Mutating a minibinder against a YwqK family antitoxin

The target is a toxin-antitoxin system YwqK family antitoxin from Acidobacteriota.

Target sequence: MTESEKQVEASTTIAAPGPPDGELVTRDQAGRITERANFKAGKLDGGTILYDESGAVTQTVTFAAGLMSGEMVYFQKGVAVLKAIYREGKLDGASTTFDESGKPIMQAQYRAGKLHGDAHWFGPDGKAVKRSQFREGQLEGVTVEYYPDGKPHIKSEYKADKLDGEVVEYTADGKIKTWTLYQFGQPVKKT

Starting minibinder: MSEEEKEMLKAMEEMLKSDASDEDKKDMFKELLEKSSDLSKEQKALLWQEFLQQMAPRRFRRR

Every structure and binding outcome here comes from computation, with no experimental measurement behind it.

The first design, p.Gln49Glu/p.Phe60Ile, is predicted to weaken binding relative to the start. In binder helix 3, Glu49 keeps the hydrogen bond to target Tyr110 and trades one with Thr97 for Ser95, but brings a charge beside Met106. In the binder's tail loop, Phe60 covered target Leu44, Thr48, Leu50, Val61, Phe63 and Met68, whereas Ile60 reaches only Val61 and Phe63. Either the charge or the lost hydrophobic cover could be responsible.

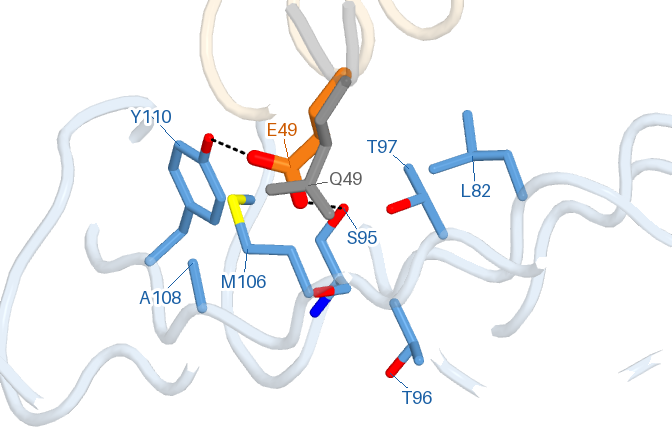
Binder p.Gln49Glu near target Ser95, Thr97 and Tyr110, with the old side chain gray, the new one orange and target residues blue. Dashes in these pictures mark polar contacts in a single prediction; only those that persist from model to model count as bonds in the text.

With p.Leu46Met/p.Met55Leu, both in helix 3, predicted binding is about the same. Met46 retains leucine's packing on target Met106 and Leu115 and extends to Trp121 and Phe134. Leu55 rests on target Tyr74, as methionine did. The longer reach brings no evident net gain, and the start remains the working design.

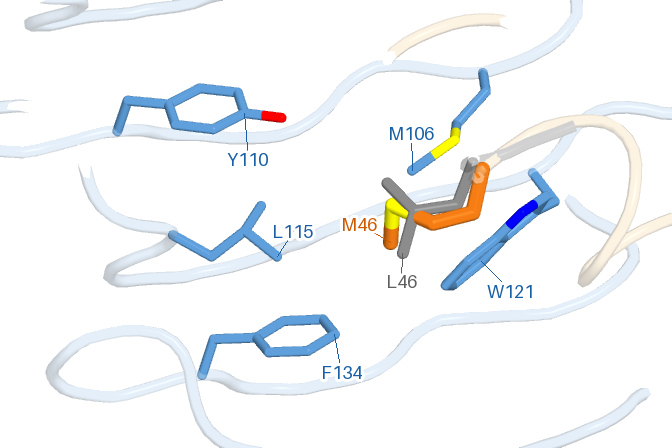
Binder p.Leu46Met among target Met106, Leu115, Trp121 and Phe134.

The combination p.Lys26Tyr/p.Ala45Asp/p.Phe60Trp is computed to be favorable and becomes the working design. In helix 2, Lys26 hydrogen-bonded to target Tyr74; Tyr26 lies against Tyr74 and Gln76 and bonds to Glu100 instead. Asp45, in helix 3, adds target Ile105 and Trp121 to alanine's contact with Met106. Trp60 covers the same patch as phenylalanine, apart from target Leu44. Larger side chains may fit the surface more fully, but no single mutation can be credited.

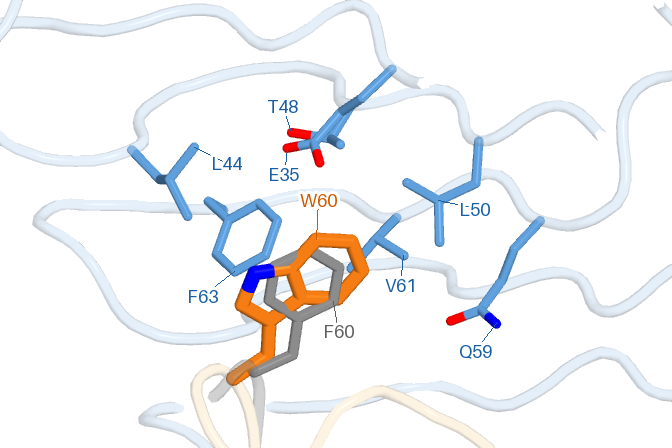
Binder p.Phe60Trp beside target Thr48, Leu50, Val61 and Phe63.

Next, p.Tyr26Ile/p.Asp45Ser is predicted to diminish binding. Ile26 touches only target Tyr74, giving up Gln76 and Glu100, and Ser45 touches only Met106. The salt bridge from binder Lys30 to target Glu100 also disappears. Both smaller side chains surrender contacts that had just been gained, a plausible cause of the decline.

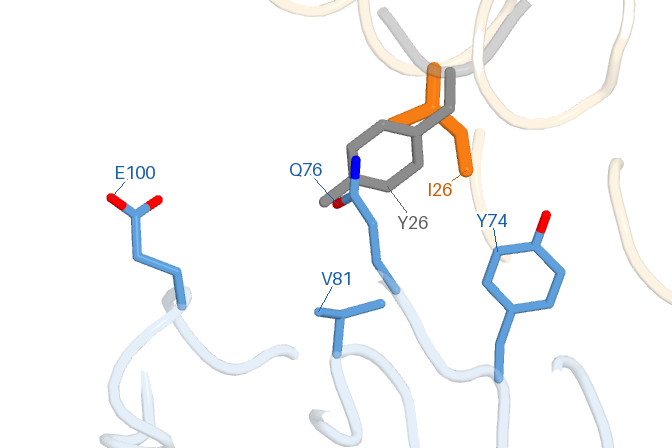
Binder p.Tyr26Ile with target Tyr74, Gln76, Val81 and Glu100.

For p.Glu42Ala/p.Asp45His/p.Met55Gln, all in helix 3, the computed effect is strongly unfavorable. The binder can no longer be placed reliably, so its new contacts are unknown. Previously, Glu42 lay against target Trp121 and Lys130, Asp45 against Ile105, Met106 and Trp121, and Met55 against Tyr74. Altering both neighbors of Trp121 together may be disruptive, though that is conjecture.

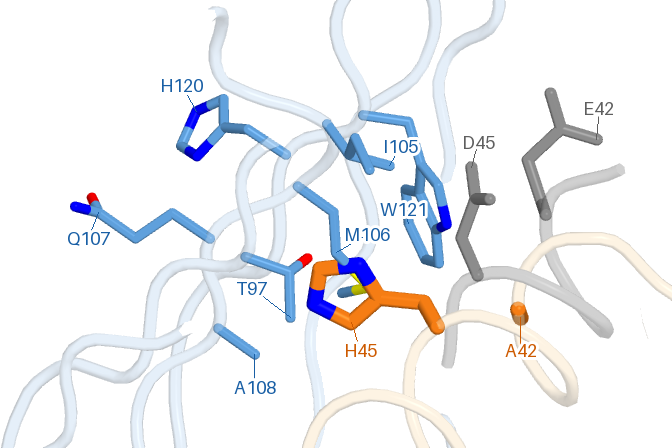
Binder p.Asp45His and p.Glu42Ala, laid onto the earlier design's pose, near target Ile105, Met106 and Trp121.

Predicted binding holds roughly steady with p.Glu23Asp/p.Asp27Asn/p.Asp45Asn. In helix 2, Asp23 turns a marginal contact with target Gln76 into a hydrogen bond, while Asn27 only grazes that residue, as aspartate did. Asn45 keeps target Ile105 but leaves Met106 and Trp121. A negative charge at binder position 45 appears dispensable, and the working design stands.

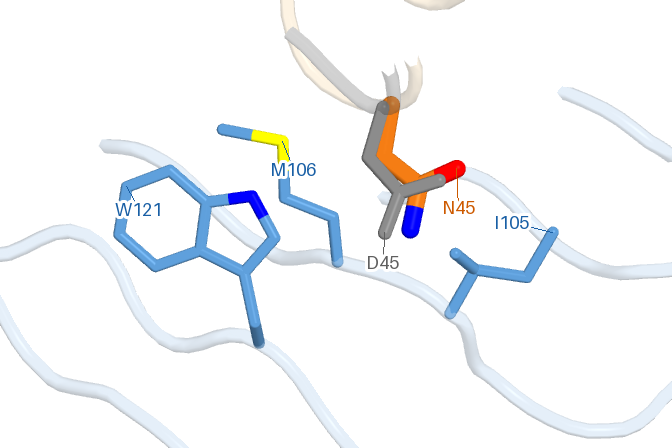
Binder p.Asp45Asn beside target Ile105, Met106 and Trp121.

The pair p.Gln49Met/p.Met55Leu is predicted to boost binding, and both mutations are carried forward. Met49 gives up glutamine's hydrogen bonds to target Ser95 and Tyr110 but packs across Ser95, Thr96, Thr97, Met106, Gln107, Ala108 and Tyr110. Leu55 stays on target Tyr74, and binder Asp27 gains a salt bridge to target Lys77. A flexible, nonpolar side chain seems to suit these target strands better than an amide. Since Leu55 appeared earlier without benefit, Met49 is the likelier contributor, although it is not tested alone.

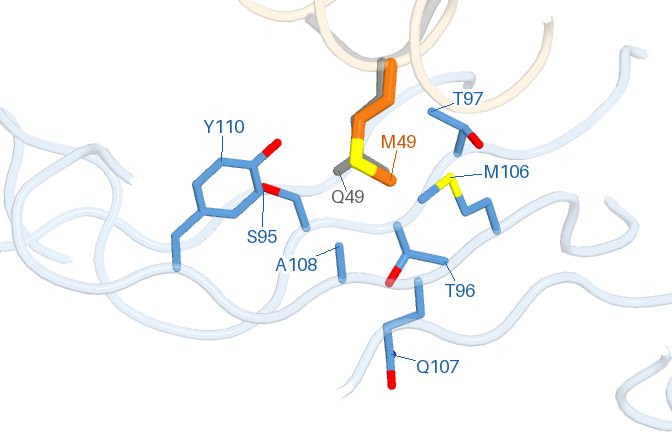
Binder p.Gln49Met against target Ser95, Thr97, Met106, Ala108 and Tyr110.

On this new working design, p.Lys35Ser/p.Leu46Met/p.Arg61Glu is computed to be neutral. Binder positions 35, in helix 2, and 61, in the tail, have no lasting target contact before or after. Met46 again adds target Trp121 and Phe134 without an overall gain, suggesting that leucine already serves this hydrophobic site adequately.

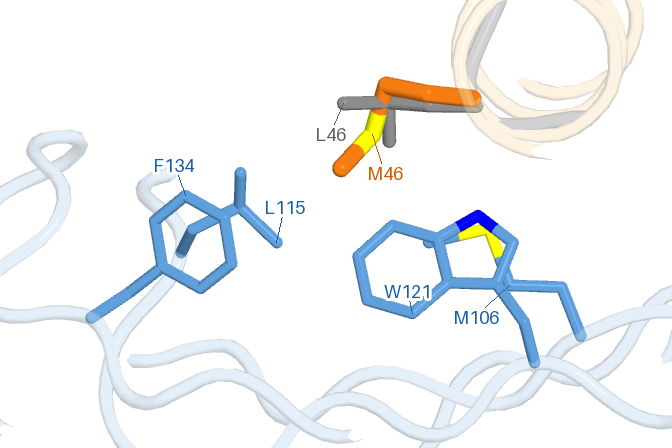
Binder p.Leu46Met with target Met106, Leu115, Trp121 and Phe134.

The design p.Tyr26Arg/p.Met49Glu/p.Arg63Gln is computed to be unfavorable. Arg26 hydrogen-bonds to target Tyr74 and Gln76 but loses Val81 and Glu100. Glu49 bonds to target Ser95 and Tyr110 while giving up packing on Thr96, Gln107 and Ala108. Gln63, at the binder's previously free end, just brushes target Leu44. Both designs with Glu49 fall behind, consistent with a cost for burying charge here, though each carries other mutations.

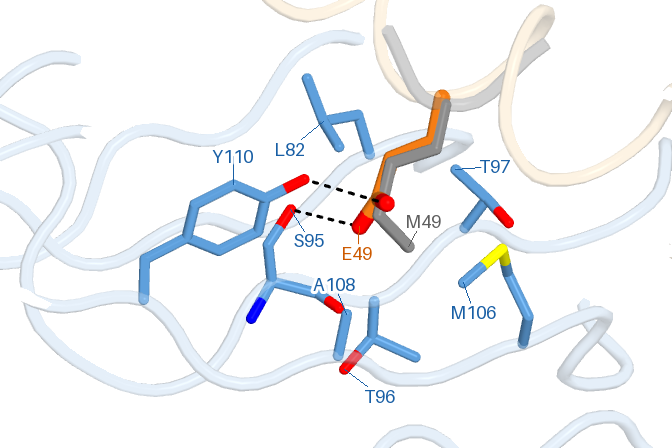
Binder p.Met49Glu near target Ser95, Thr97, Met106 and Tyr110.

Little changes in predicted binding with p.Asp45Asn/p.Arg61Pro/p.Arg62Tyr. Asn45 holds target Ile105 and Trp121 and drops Met106, again indicating that an amide can replace the acid. In the tail, Pro61 stays clear of the target like the arginine before it, and Tyr62 exchanges a faint contact with target Glu35 for packing on Phe39.

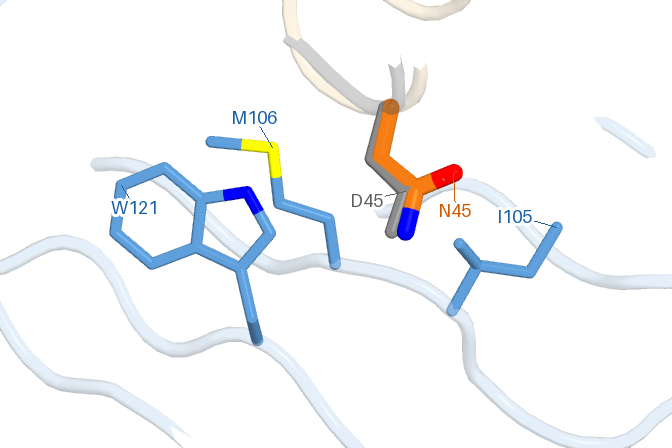
Binder p.Asp45Asn next to target Ile105, Met106 and Trp121.

Introducing p.Tyr26Thr/p.Leu52Val is predicted to weaken binding. Thr26 hydrogen-bonds to target Tyr74 and touches Gln76, but no longer reaches Val81 or Glu100. In helix 3, Val52 retains leucine's contacts with target Val81 and Leu82 and adds Tyr74. Binder Asp27 and Lys30 both lose their salt bridges. As with isoleucine, a beta-branched residue at position 26 may seat helix 2 poorly, although Val52 could share the cost.

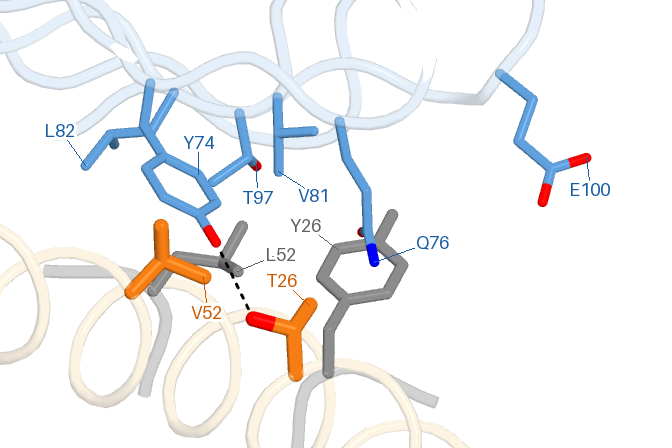
Binder p.Leu52Val and p.Tyr26Thr around target Tyr74, Gln76, Val81 and Leu82.

The mutations p.Glu23Asp/p.Tyr26Gln/p.Pro57Asp leave predicted binding about level. Asp23 makes a backbone hydrogen bond with target Gln76 but approaches the like-charged target Asp52. Gln26 keeps only the packing on Gln76. In the tail, Asp57 abandons proline's packing on target Leu50 and backbone bond to Gln59. New hydrogen bonds from binder Asp22, Asp27 and Trp60 to target Tyr74, Gln76 and Gln59, respectively, may offset these losses and that of the binder's Lys30 salt bridge.

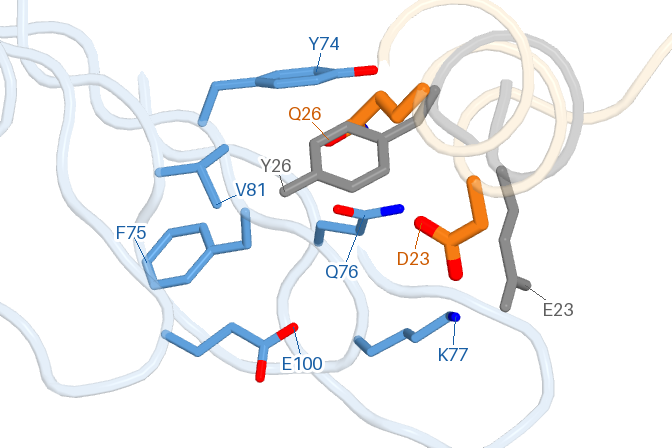
Binder p.Tyr26Gln and p.Glu23Asp near target Tyr74, Gln76, Lys77 and Glu100.

With p.Leu52Phe/p.Arg58Tyr/p.Arg61Asn, the computed effect is unfavorable. Phe52 adds target Tyr74 to its contacts with Val81 and Leu82, while neither tail mutation engages the target consistently. Meanwhile, binder Tyr26 loses target Val81 and Glu100, and binder Asp27 loses Lys77. The bulky ring may crowd helix 2 from its place. Together with the valine result, this suggests that leucine's shape suits position 52.

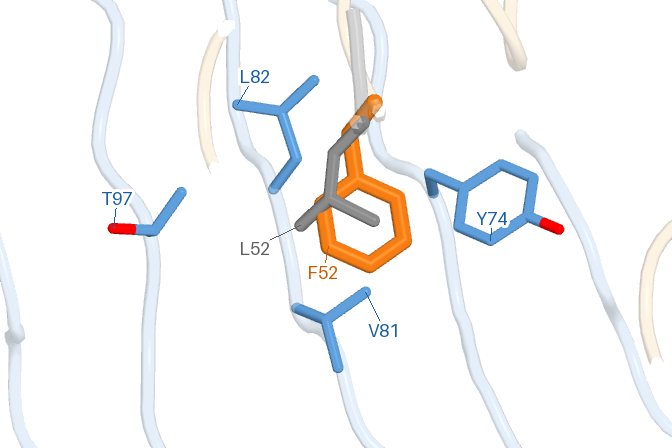
Binder p.Leu52Phe among target Tyr74, Val81, Leu82 and Thr97.

Combining p.Tyr26Arg/p.Leu55Gln/p.Arg63Glu is predicted to diminish binding. Arg26 bonds to target Tyr74 and packs on Gln76, again without tyrosine's contacts to Val81 and Glu100. Gln55 stays on target Tyr74 and adds a hydrogen bond, and position 63 remains free. The extra bonds may not repay the cost of removing water from these polar groups, but the contacts cannot separate the mutations.

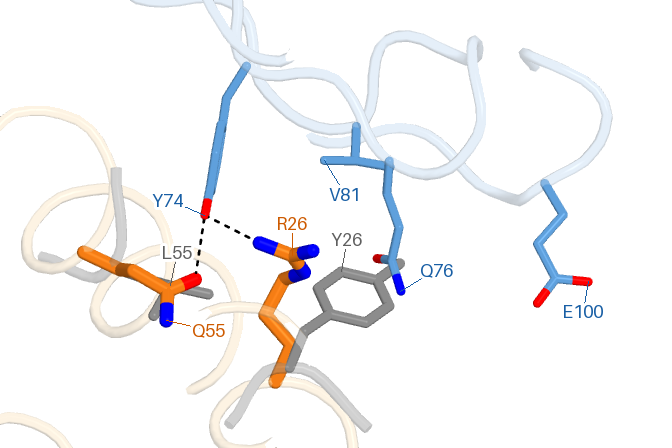
Binder p.Tyr26Arg and p.Leu55Gln with target Tyr74, Gln76, Val81 and Glu100.

The design p.Tyr26Gln/p.Pro57Tyr is computed to be roughly neutral. Gln26 again packs only on target Gln76, and binder Asp22 and Asp27 again form hydrogen bonds to target Tyr74 and Gln76. Tyr57 leaves target Leu50 and Gln59 for Met68 and Tyr86. The recurring bonds may explain why glutamine is tolerated in place of a ring at position 26.

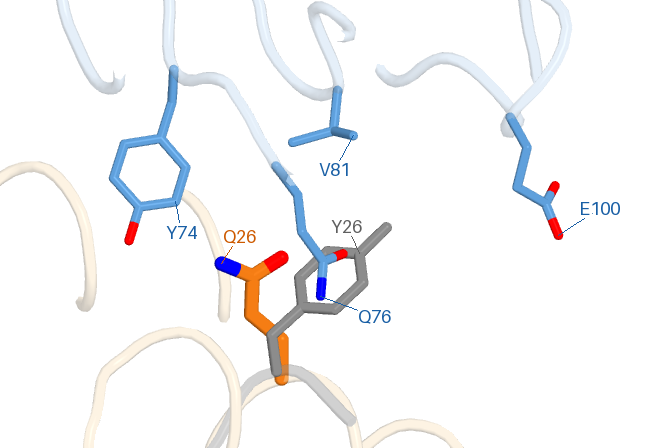
Binder p.Tyr26Gln beside target Tyr74, Gln76, Val81 and Glu100.

No clear shift in predicted binding follows p.Glu42Val/p.Arg58Tyr. Val42 preserves glutamate's backbone hydrogen bond to target Trp121 and its packing on Trp121 and Lys130, so the charge seems unnecessary. Where Arg58 only skimmed target Met68, Tyr58 bonds to Glu35 and Gln59 and packs on Thr48, Leu50, Val61 and Phe63. The same mutation made no stable contact earlier, so this tail placement is uncertain.

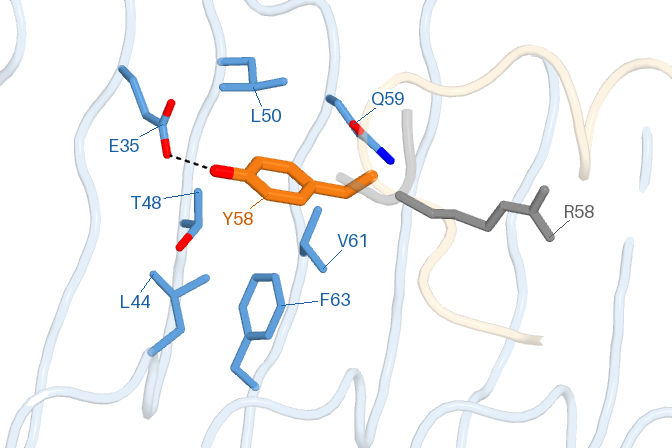
Binder p.Arg58Tyr near target Glu35, Leu50, Gln59, Val61 and Phe63.

For p.Tyr26Phe/p.Glu42Ile/p.Arg63Ile, predicted binding is essentially unchanged. Phe26 keeps the ring against target Gln76 and Val81 without the hydrogen bond to Glu100, implying that the hydroxyl is expendable. Ile42 reproduces glutamate's contacts with target Trp121 and Lys130, and Ile63 makes only glancing contact with target Phe39.

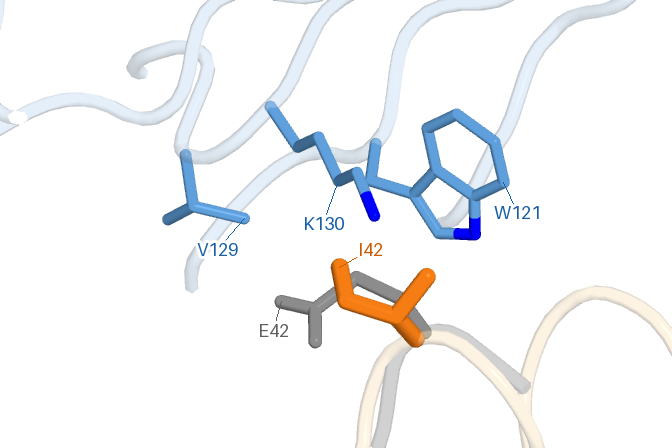
Binder p.Glu42Ile beside target Trp121, Val129 and Lys130.

The pair p.Leu55Ile/p.Arg58Gln is computed to make little difference. Ile55 packs on target Tyr74 as leucine does, suggesting that the exact aliphatic shape matters little here. Gln58 loses arginine's slight contact with target Met68, and binder Arg59 gains a salt bridge to target Glu35 without net benefit.

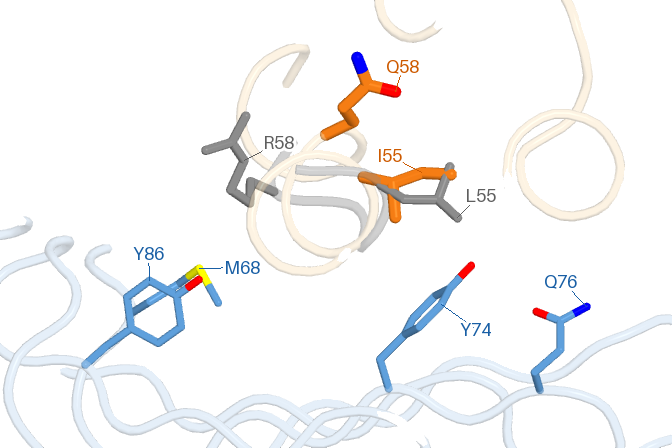
Binder p.Leu55Ile and p.Arg58Gln with target Met68, Tyr74, Gln76 and Tyr86.

The best design overall carries p.Lys26Tyr/p.Ala45Asp/p.Gln49Met/p.Met55Leu/p.Phe60Trp. It is predicted to bind more strongly than the start, and its interface is modelled with confidence.

Final minibinder: MSEEEKEMLKAMEEMLKSDASDEDKYDMFKELLEKSSDLSKEQKDLLWMEFLQQLAPRRWRRR

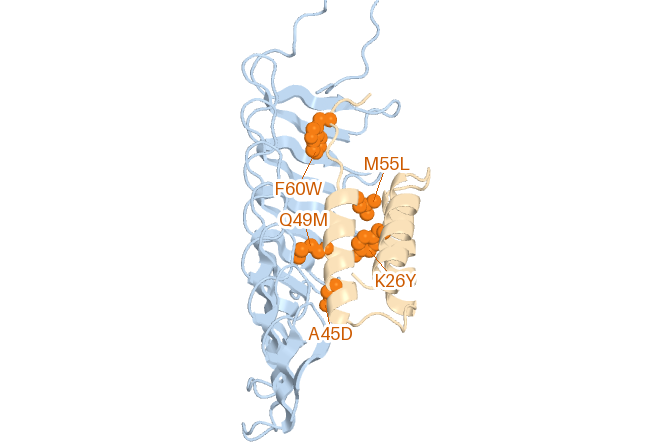
The final complex, with the target pale blue, the binder pale orange and side chains that differ from the start as orange spheres.

The predictions favor a binder that lays helix 3 across the target's strands with largely nonpolar side chains, though each preference is inferred from combined mutations. At the center, they favor methionine at binder position 49, between target Ser95, Met106 and Tyr110. Around it, the binder does well with leucine or methionine at 46, leucine at 52 on target Val81 and Leu82, and a nonpolar residue at 55 on target Tyr74. Binder Gln53, never varied, supplies hydrogen bonds to target Ser95 and Tyr110.

Near target Trp121, binder position 42 accepts glutamate, valine or isoleucine, and 45 accepts aspartate or asparagine. In helix 2, position 26 suits an aromatic ring against target Gln76 and Val81, with glutamine also tolerated, while binder Asp27 and Lys30 pair with target Lys77 and Glu100. The tail favors a large aromatic residue at 60 over target Leu50, Val61 and Phe63; mutations elsewhere in it bring no predicted gain.

The predictions argue against glutamate at binder position 49, arginine or beta-branched residues at 26, valine or phenylalanine at 52, glutamine at 55, and smaller side chains at 45 or 60. Above all, they disfavor combining Ala42, His45 and Gln55 in the binder.